# Substitutions in a minibinder against a bacterial DUF4274 domain-containing protein

The target is a bacterial DUF4274 domain-containing protein: MYYQNWSELKKFNPVKDGKWDQELLYEYLVSSCYKNFEQPLNDFFSSYQNDEALAELLFDFLLNEEYDGSESQIGAAFYLSKFDKTILKKKKGLLLQAQQNPVNWKRPFKDNSYLEWL

The starting minibinder is: MEPGEREFVERFLRHRYPNYDSMSEEEKRAVAREYLEDVLASSEMYEFYLGPEGLAAFKARLAELGQ

A model of the two together, with the target as the first chain:
Amino acid sequence: MYYQNWSELKKFNPVKDGKWDQELLYEYLVSSCYKNFEQPLNDFFSSYQNDEALAELLFDFLLNEEYDGSESQIGAAFYLSKFDKTILKKKKGLLLQAQQNPVNWKRPFKDNSYLEWL
Amino acid sequence: MEPGEREFVERFLRHRYPNYDSMSEEEKRAVAREYLEDVLASSEMYEFYLGPEGLAAFKARLAELGQ
């Protein structure tokens, strides 16, 4: 769960042959909120902004109350906001669900103007 | 800080510190201050997630805790 640095974390790659390991993805998302991981994880996720399987898992982290209060929700929201707009349009129902969820007081999709094009 | 904002911060503290609920009030204040300092010092992800209103609420909570 808590890795000392990116050199240690990168040994546990969450994706193989287009398939994502949700537990390792969780660790990547949580780690992305820390200073010494932020830039390398931004670089990592920049290669997967059109990966629909990743998008589905990121929405699960964001919308599933099991993850409420984990930093994986923060990472999920951040990286979803950078996804290819074509993929986000396909997931419009999940974006609307995130905007309308009263339990998630400050979810970014409620107040984020980048969703105006949907 | 509004009740929903306080509950939101409490969720993150419970997740970040598994023994949070068993801490003394002094310990709870200390880890809350550390958490808020980390958040406010650290990354554009928290700015993105909270937005300007949420960041203002976190800054107000930090001031309440120690200043």

All structures and binding effects described here are computed predictions, not experimental measurements.

1. The first mutant changes the binder's third helix: E to R at position 44 and Y to Q at position 49. E44 touches target F78 and hydrogen-bonds through its backbone to the like-charged target E38, while Y49 rests on target I74, A77 and P108. Predicted affinity falls sharply. No reliable bound structure emerges, and the two effects cannot be separated.

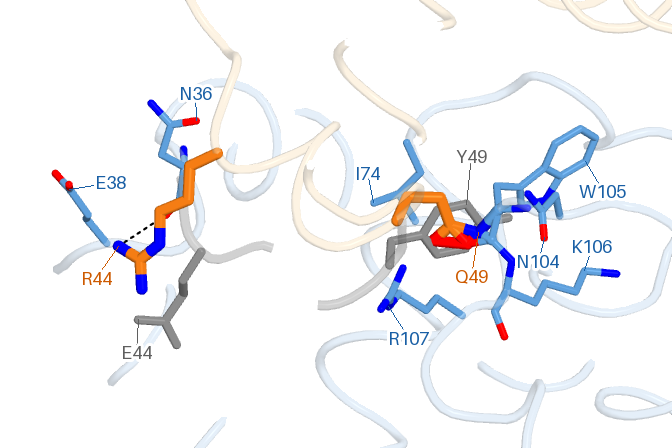
Y to Q at position 49 and E to R at position 44, with old side chains gray, new ones orange and target residues, including E38 and I74, blue. Dashes in these pictures mark polar contacts in a single prediction; the description keeps to bonds found in a majority of the models.

2. The starting design next receives R to A at position 11 and E to D at position 44. R11, in the first helix, hydrogen-bonds to the backbone of target V103, and E44 lies by target E38 and F78. The pair is predicted to impair binding. The binder's placement is uncertain, but alanine cannot form arginine's bond, and aspartate keeps the negative charge on a shorter side chain.

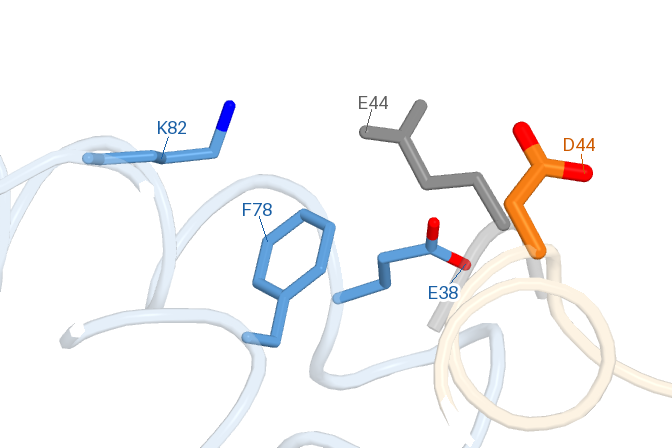
E to D at position 44, with target E38, F78 and K82.

3. F to N at position 48 replaces a third-helix ring that touches target A77, F78, S81, P108 and Y114. This is expected to hurt. There is no dependable complex to inspect, though a small amide probably covers this largely nonpolar patch poorly.

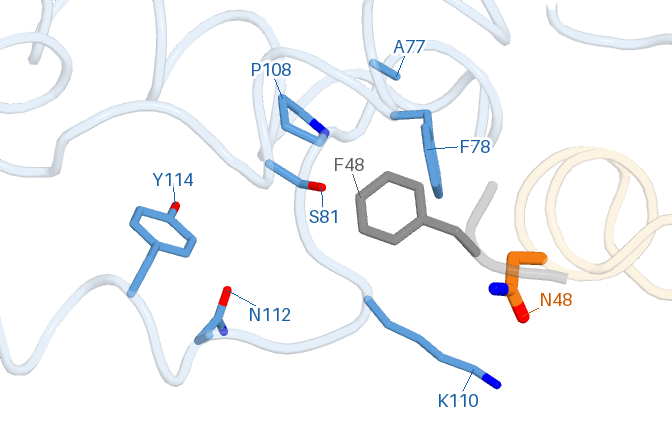
F to N at position 48, with target A77, F78 and S81.

4. Y to R at position 49 exchanges the ring lying on target I74, A77 and P108 for a flexible, charged chain. Predicted affinity falls. The new contacts are unresolved, but those nonpolar neighbors would offer little compensation for burying a charge.

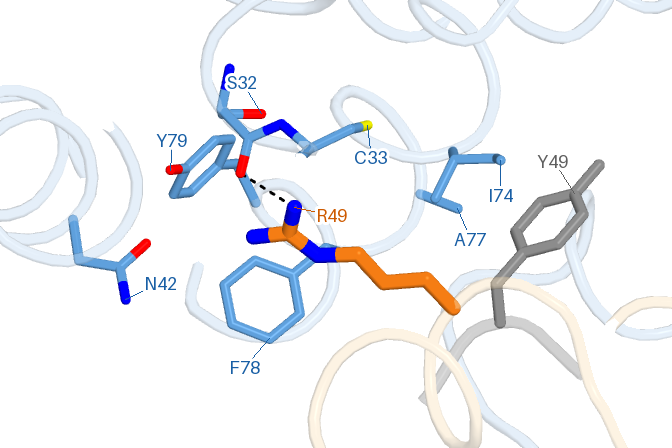
Y to R at position 49, with target I74, A77 and F78.

5. Y to P at position 49 takes the same ring away from target I74, A77 and P108. The substitution is predicted to be very harmful. No trustworthy arrangement is found; proline, lacking a backbone amide hydrogen, may distort the third helix as well as remove contact surface.

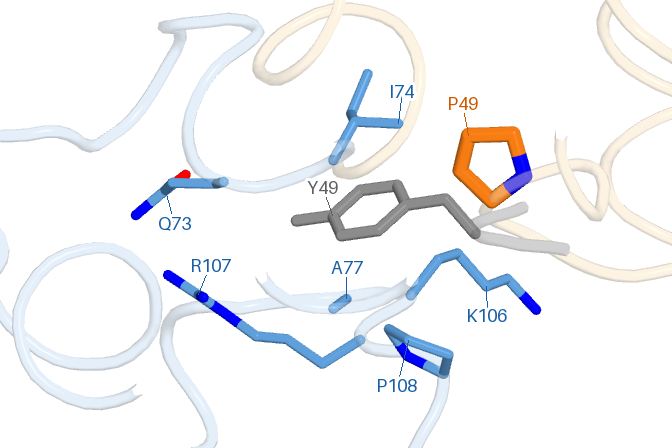
Y to P at position 49, laid onto the earlier design's pose, with target I74, A77 and P108.

6. Two loop residues change: G to E at position 4 and S to N at position 42. G4 has no consistent target contact, and S42 only grazes target C33, K35 and E38. Predicted affinity is essentially unchanged, so the starting design is retained. E4 reaches target W105 and binder N42 hydrogen-bonds to the backbone of target C33, while E44 loses its bond to target E38. The gains and the loss may offset each other.

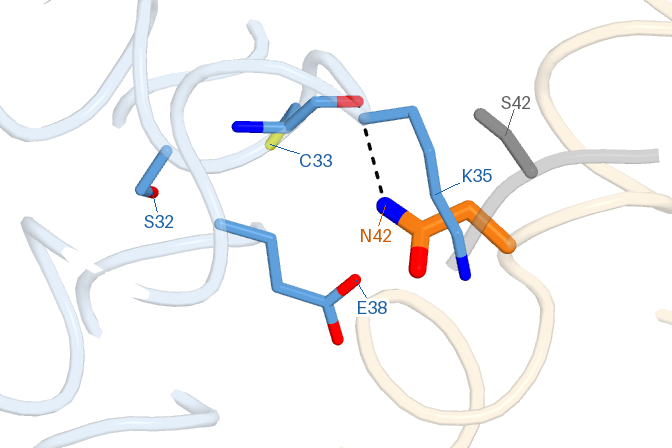
S to N at position 42, with target C33, K35 and E38.

7. E to V at position 44 removes the acid near target E38 and F78, and Y to R at position 49 removes the ring on target I74, A77 and P108. Together they are expected to hurt. The bound geometry is unclear, but any relief of charge repulsion apparently fails to make up for arginine at 49.

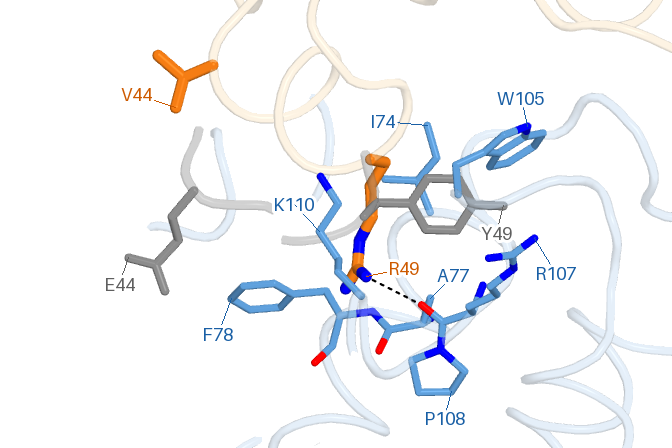
Y to R at position 49 and E to V at position 44, with target I74, A77 and F78.

8. M to I at position 45 accompanies Y to F at position 46, both in the third helix. M45 touches target S32, C33, F78 and Y79; Y46 touches target C33, E71 and I74 and hydrogen-bonds to E71. Predicted affinity rises sharply, making this the best design so far. I45 trades target C33 for I74, and F46 keeps the ring's contacts without the hydrogen bond. Binder Y35 now bonds to target E71, and binder H15 to the backbone of target D68. Compact nonpolar side chains may fit better around I74 while E71 finds another partner, although neither substitution can be credited alone.

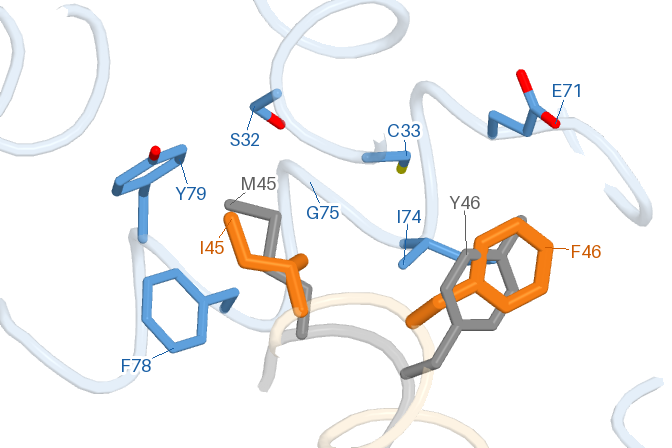
M to I at position 45 and Y to F at position 46, with target C33, E71, I74 and F78.

9. With I45 and F46 carried forward, this mutant adds S to W at position 43 and F to Y at position 58. S43 hydrogen-bonds to the backbone of target S32 and C33 and touches target Y34 and E38; F58, in the fourth helix, has no lasting target contact. The pair is predicted to impair binding greatly. W43 merely brushes target K35, Y58 remains unengaged, and binder Y35 loses target E71. The likelier cause is an indole too bulky for serine's close approach to the backbone.

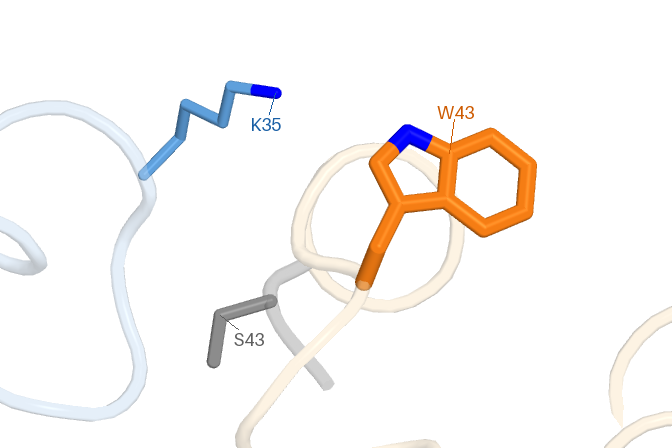
S to W at position 43, with target K35 and the old binder laid onto the new pose.

10. D to W at position 38 enlarges a second-helix residue that lies against target Y34. Predicted affinity falls steeply. W38 still touches Y34, so the contacts do not explain the loss.

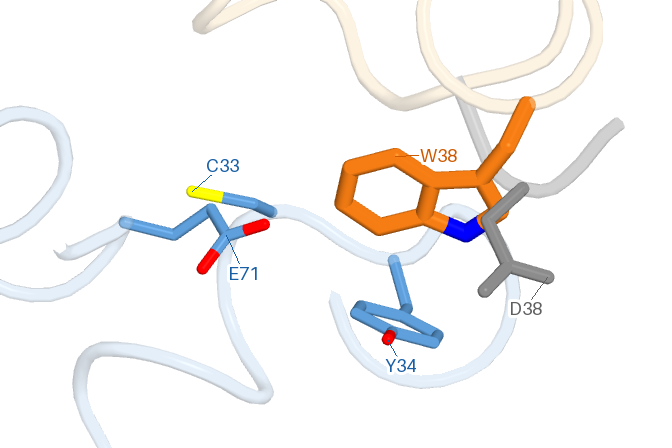
D to W at position 38, with target C33, Y34 and E71.

11. A to V at position 41 is combined with F to I at position 46. A41, in the second helix, shares a backbone hydrogen bond with target K35, and F46 contacts target C33, E71 and I74. This is expected to hurt badly. The binder shifts: V41 scarcely reaches K35, I46 retains only C33, and I45 loses target Y79. Isoleucine may lack the ring's reach, or valine's branching may displace the backbone.

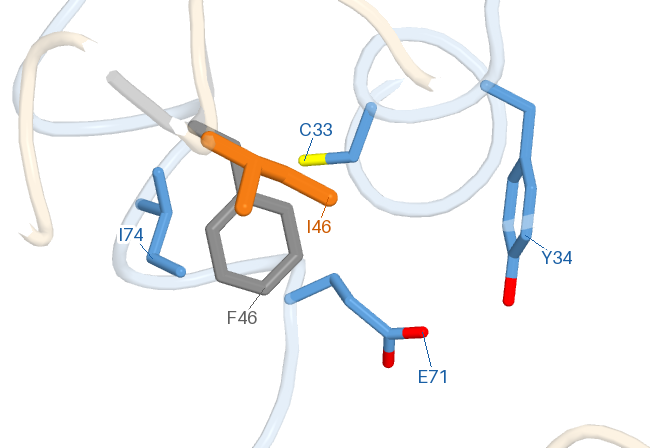
F to I at position 46, with target C33, E71 and I74.

12. This mutant carries E to K at position 5 and I to R at position 45. E5 is a loop residue without a regular target partner, whereas I45 sits among target S32, I74, F78 and Y79. The combination is predicted to be very harmful. R45 hydrogen-bonds to target N42, Y79 and the S32 backbone but leaves I74, and binder S43 loses backbone bonds to target S32 and C33. The added polar bonds seem a poor exchange for the original fit.

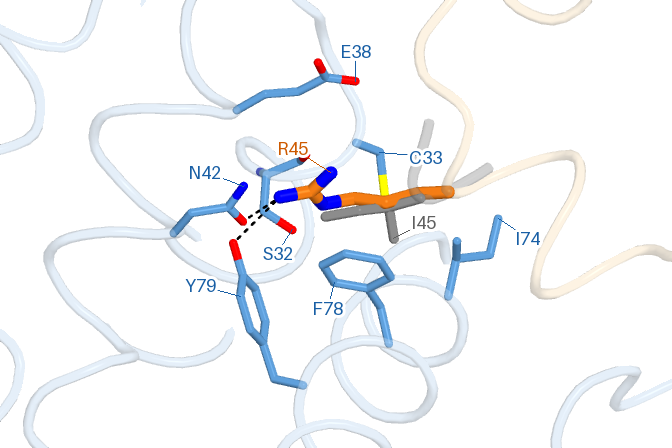
I to R at position 45, with target S32, N42, I74 and Y79.

13. R to W at position 16 comes with Y to S at position 49. R16, in the first helix, skims target M1 and Y34; Y49 here touches target I74 and A77 and hydrogen-bonds to target N104. Predicted affinity falls a long way. W16 meets target V30 and E71, while S49 bonds to target K110 and the I74 backbone but loses A77. Binder H15 also loses its bond to target D68. Removal of the ring plausibly contributes, as with the other replacements at 49.

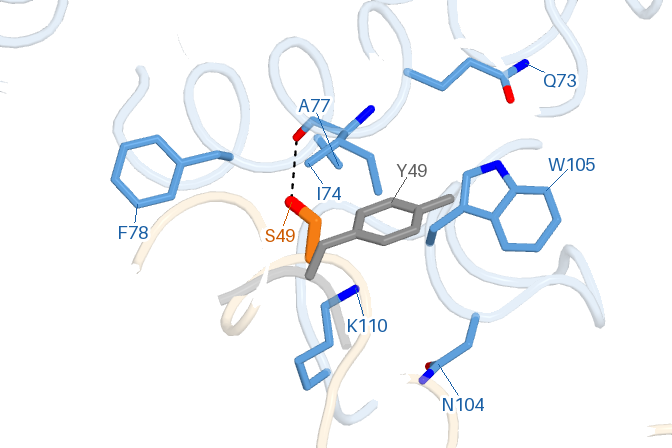
Y to S at position 49, with target I74, A77, N104 and K110.

14. E to S at position 5 alters the unengaged loop residue, and I to P at position 45 replaces the side chain on target S32, I74, F78 and Y79. The mutant is predicted to impair binding. S5 finds no stable partner, P45 keeps only F78, and binder Y49 loses target A77. New hydrogen bonds from E44 to target E38 and N42 apparently cannot replace the missing packing.

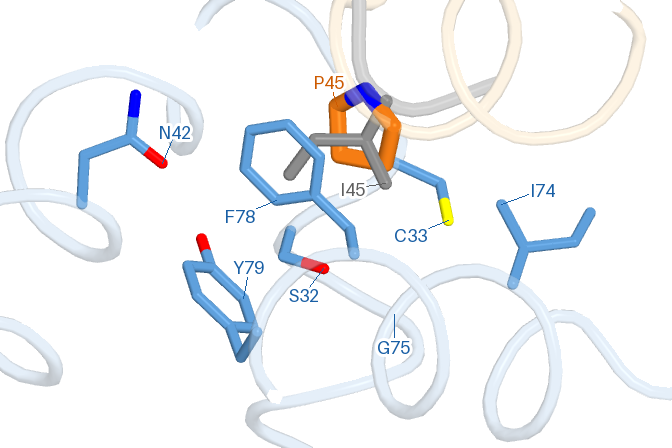
I to P at position 45, with target S32, I74, F78 and Y79.

15. S to Q at position 42 lengthens a loop residue in light contact with target C33, Y34 and K35. A large fall in predicted affinity follows, and the binder cannot be placed reliably. Glutamine may be too long for this turn, although the shorter asparagine is tolerated in mutant 6 in a different sequence context, which limits the comparison.

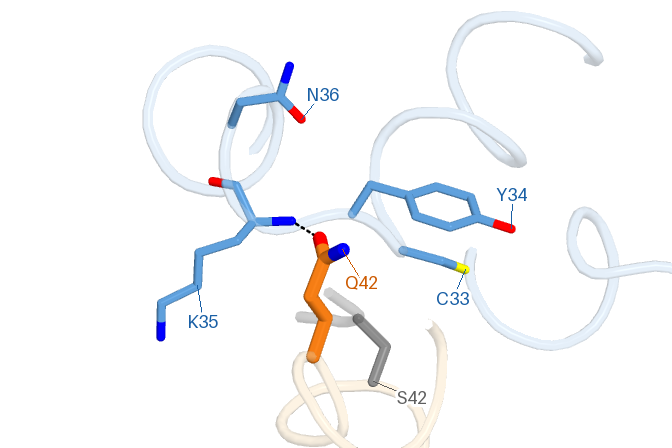
S to Q at position 42, with target C33, Y34 and K35.

16. F to H at position 48 changes a ring that, in the best design so far, touches target F78 and S81. It is predicted to improve binding greatly and is carried forward. H48 keeps both contacts, adds target A77 and hydrogen-bonds to S81. Binder R16 gains a salt bridge with target E71, though S43 loses bonds to the target backbone. Histidine probably suits this site by combining a polar group with a flat ring, which the asparagine of mutant 3 lacks.

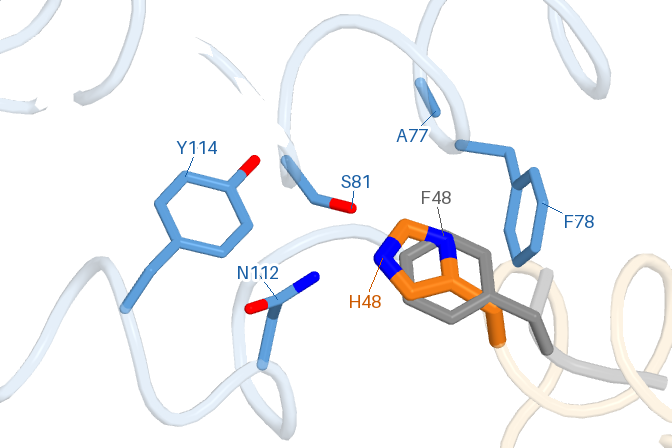
F to H at position 48, with target A77, F78 and S81.

17. The H48 design receives F to Y at position 46 and A to D at position 60. F46 lies on target C33 and I74; A60, in the fourth helix, makes no persistent target contact. The pair is expected to hurt severely, and no credible complex results. The hydroxyl may be costly to bury now that binder Y35 and R16 engage target E71, but aspartate could also destabilize its own helix.

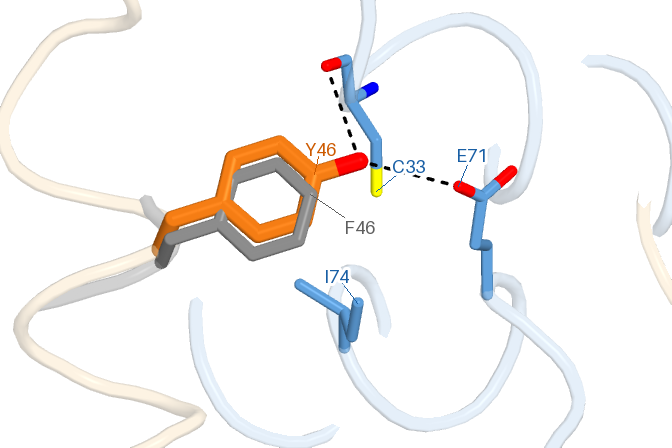
F to Y at position 46, with target C33, E71 and I74.

The best design overall is mutant 16, which carries I45, F46 and H48 and is predicted to bind far better than the starting design: MEPGEREFVERFLRHRYPNYDSMSEEEKRAVAREYLEDVLASSEIFEHYLGPEGLAAFKARLAELGQ

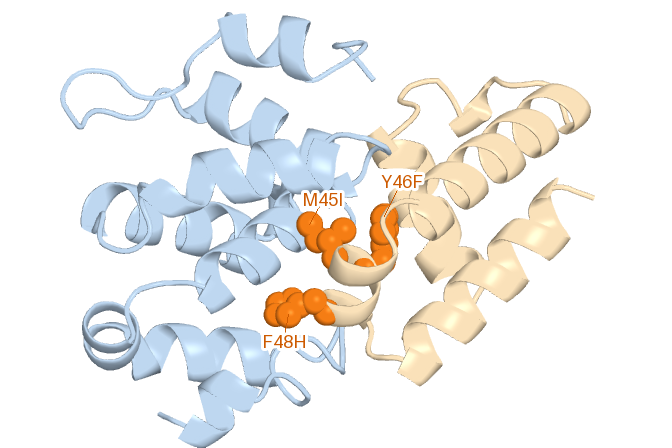
The final complex, with the target pale blue, the binder pale orange and side chains that differ from the start as orange spheres.

The predictions favor a third helix that covers target I74, A77 and F78 with a branched nonpolar residue at 45, phenylalanine at 46, a ring able to hydrogen-bond to target S81 at 48, and tyrosine at 49. The gain from I45 and F46 is seen only as a pair. Around this core, binder F12 and H15 cover target G69 and S70, binder R16 and Y35 supply a positive charge and a hydrogen bond to target E71, and binder D38 and A41 meet the target loop at Y34 and K35.

The predictions disfavor removing the rings at 46, 48 or 49, placing arginine or proline at 45 or 49, and introducing large side chains at 38, 42 or 43, though the evidence at 43, 45 and 46 comes from paired substitutions. A new hydrogen bond appears most useful when, as with H48, the existing packing is kept.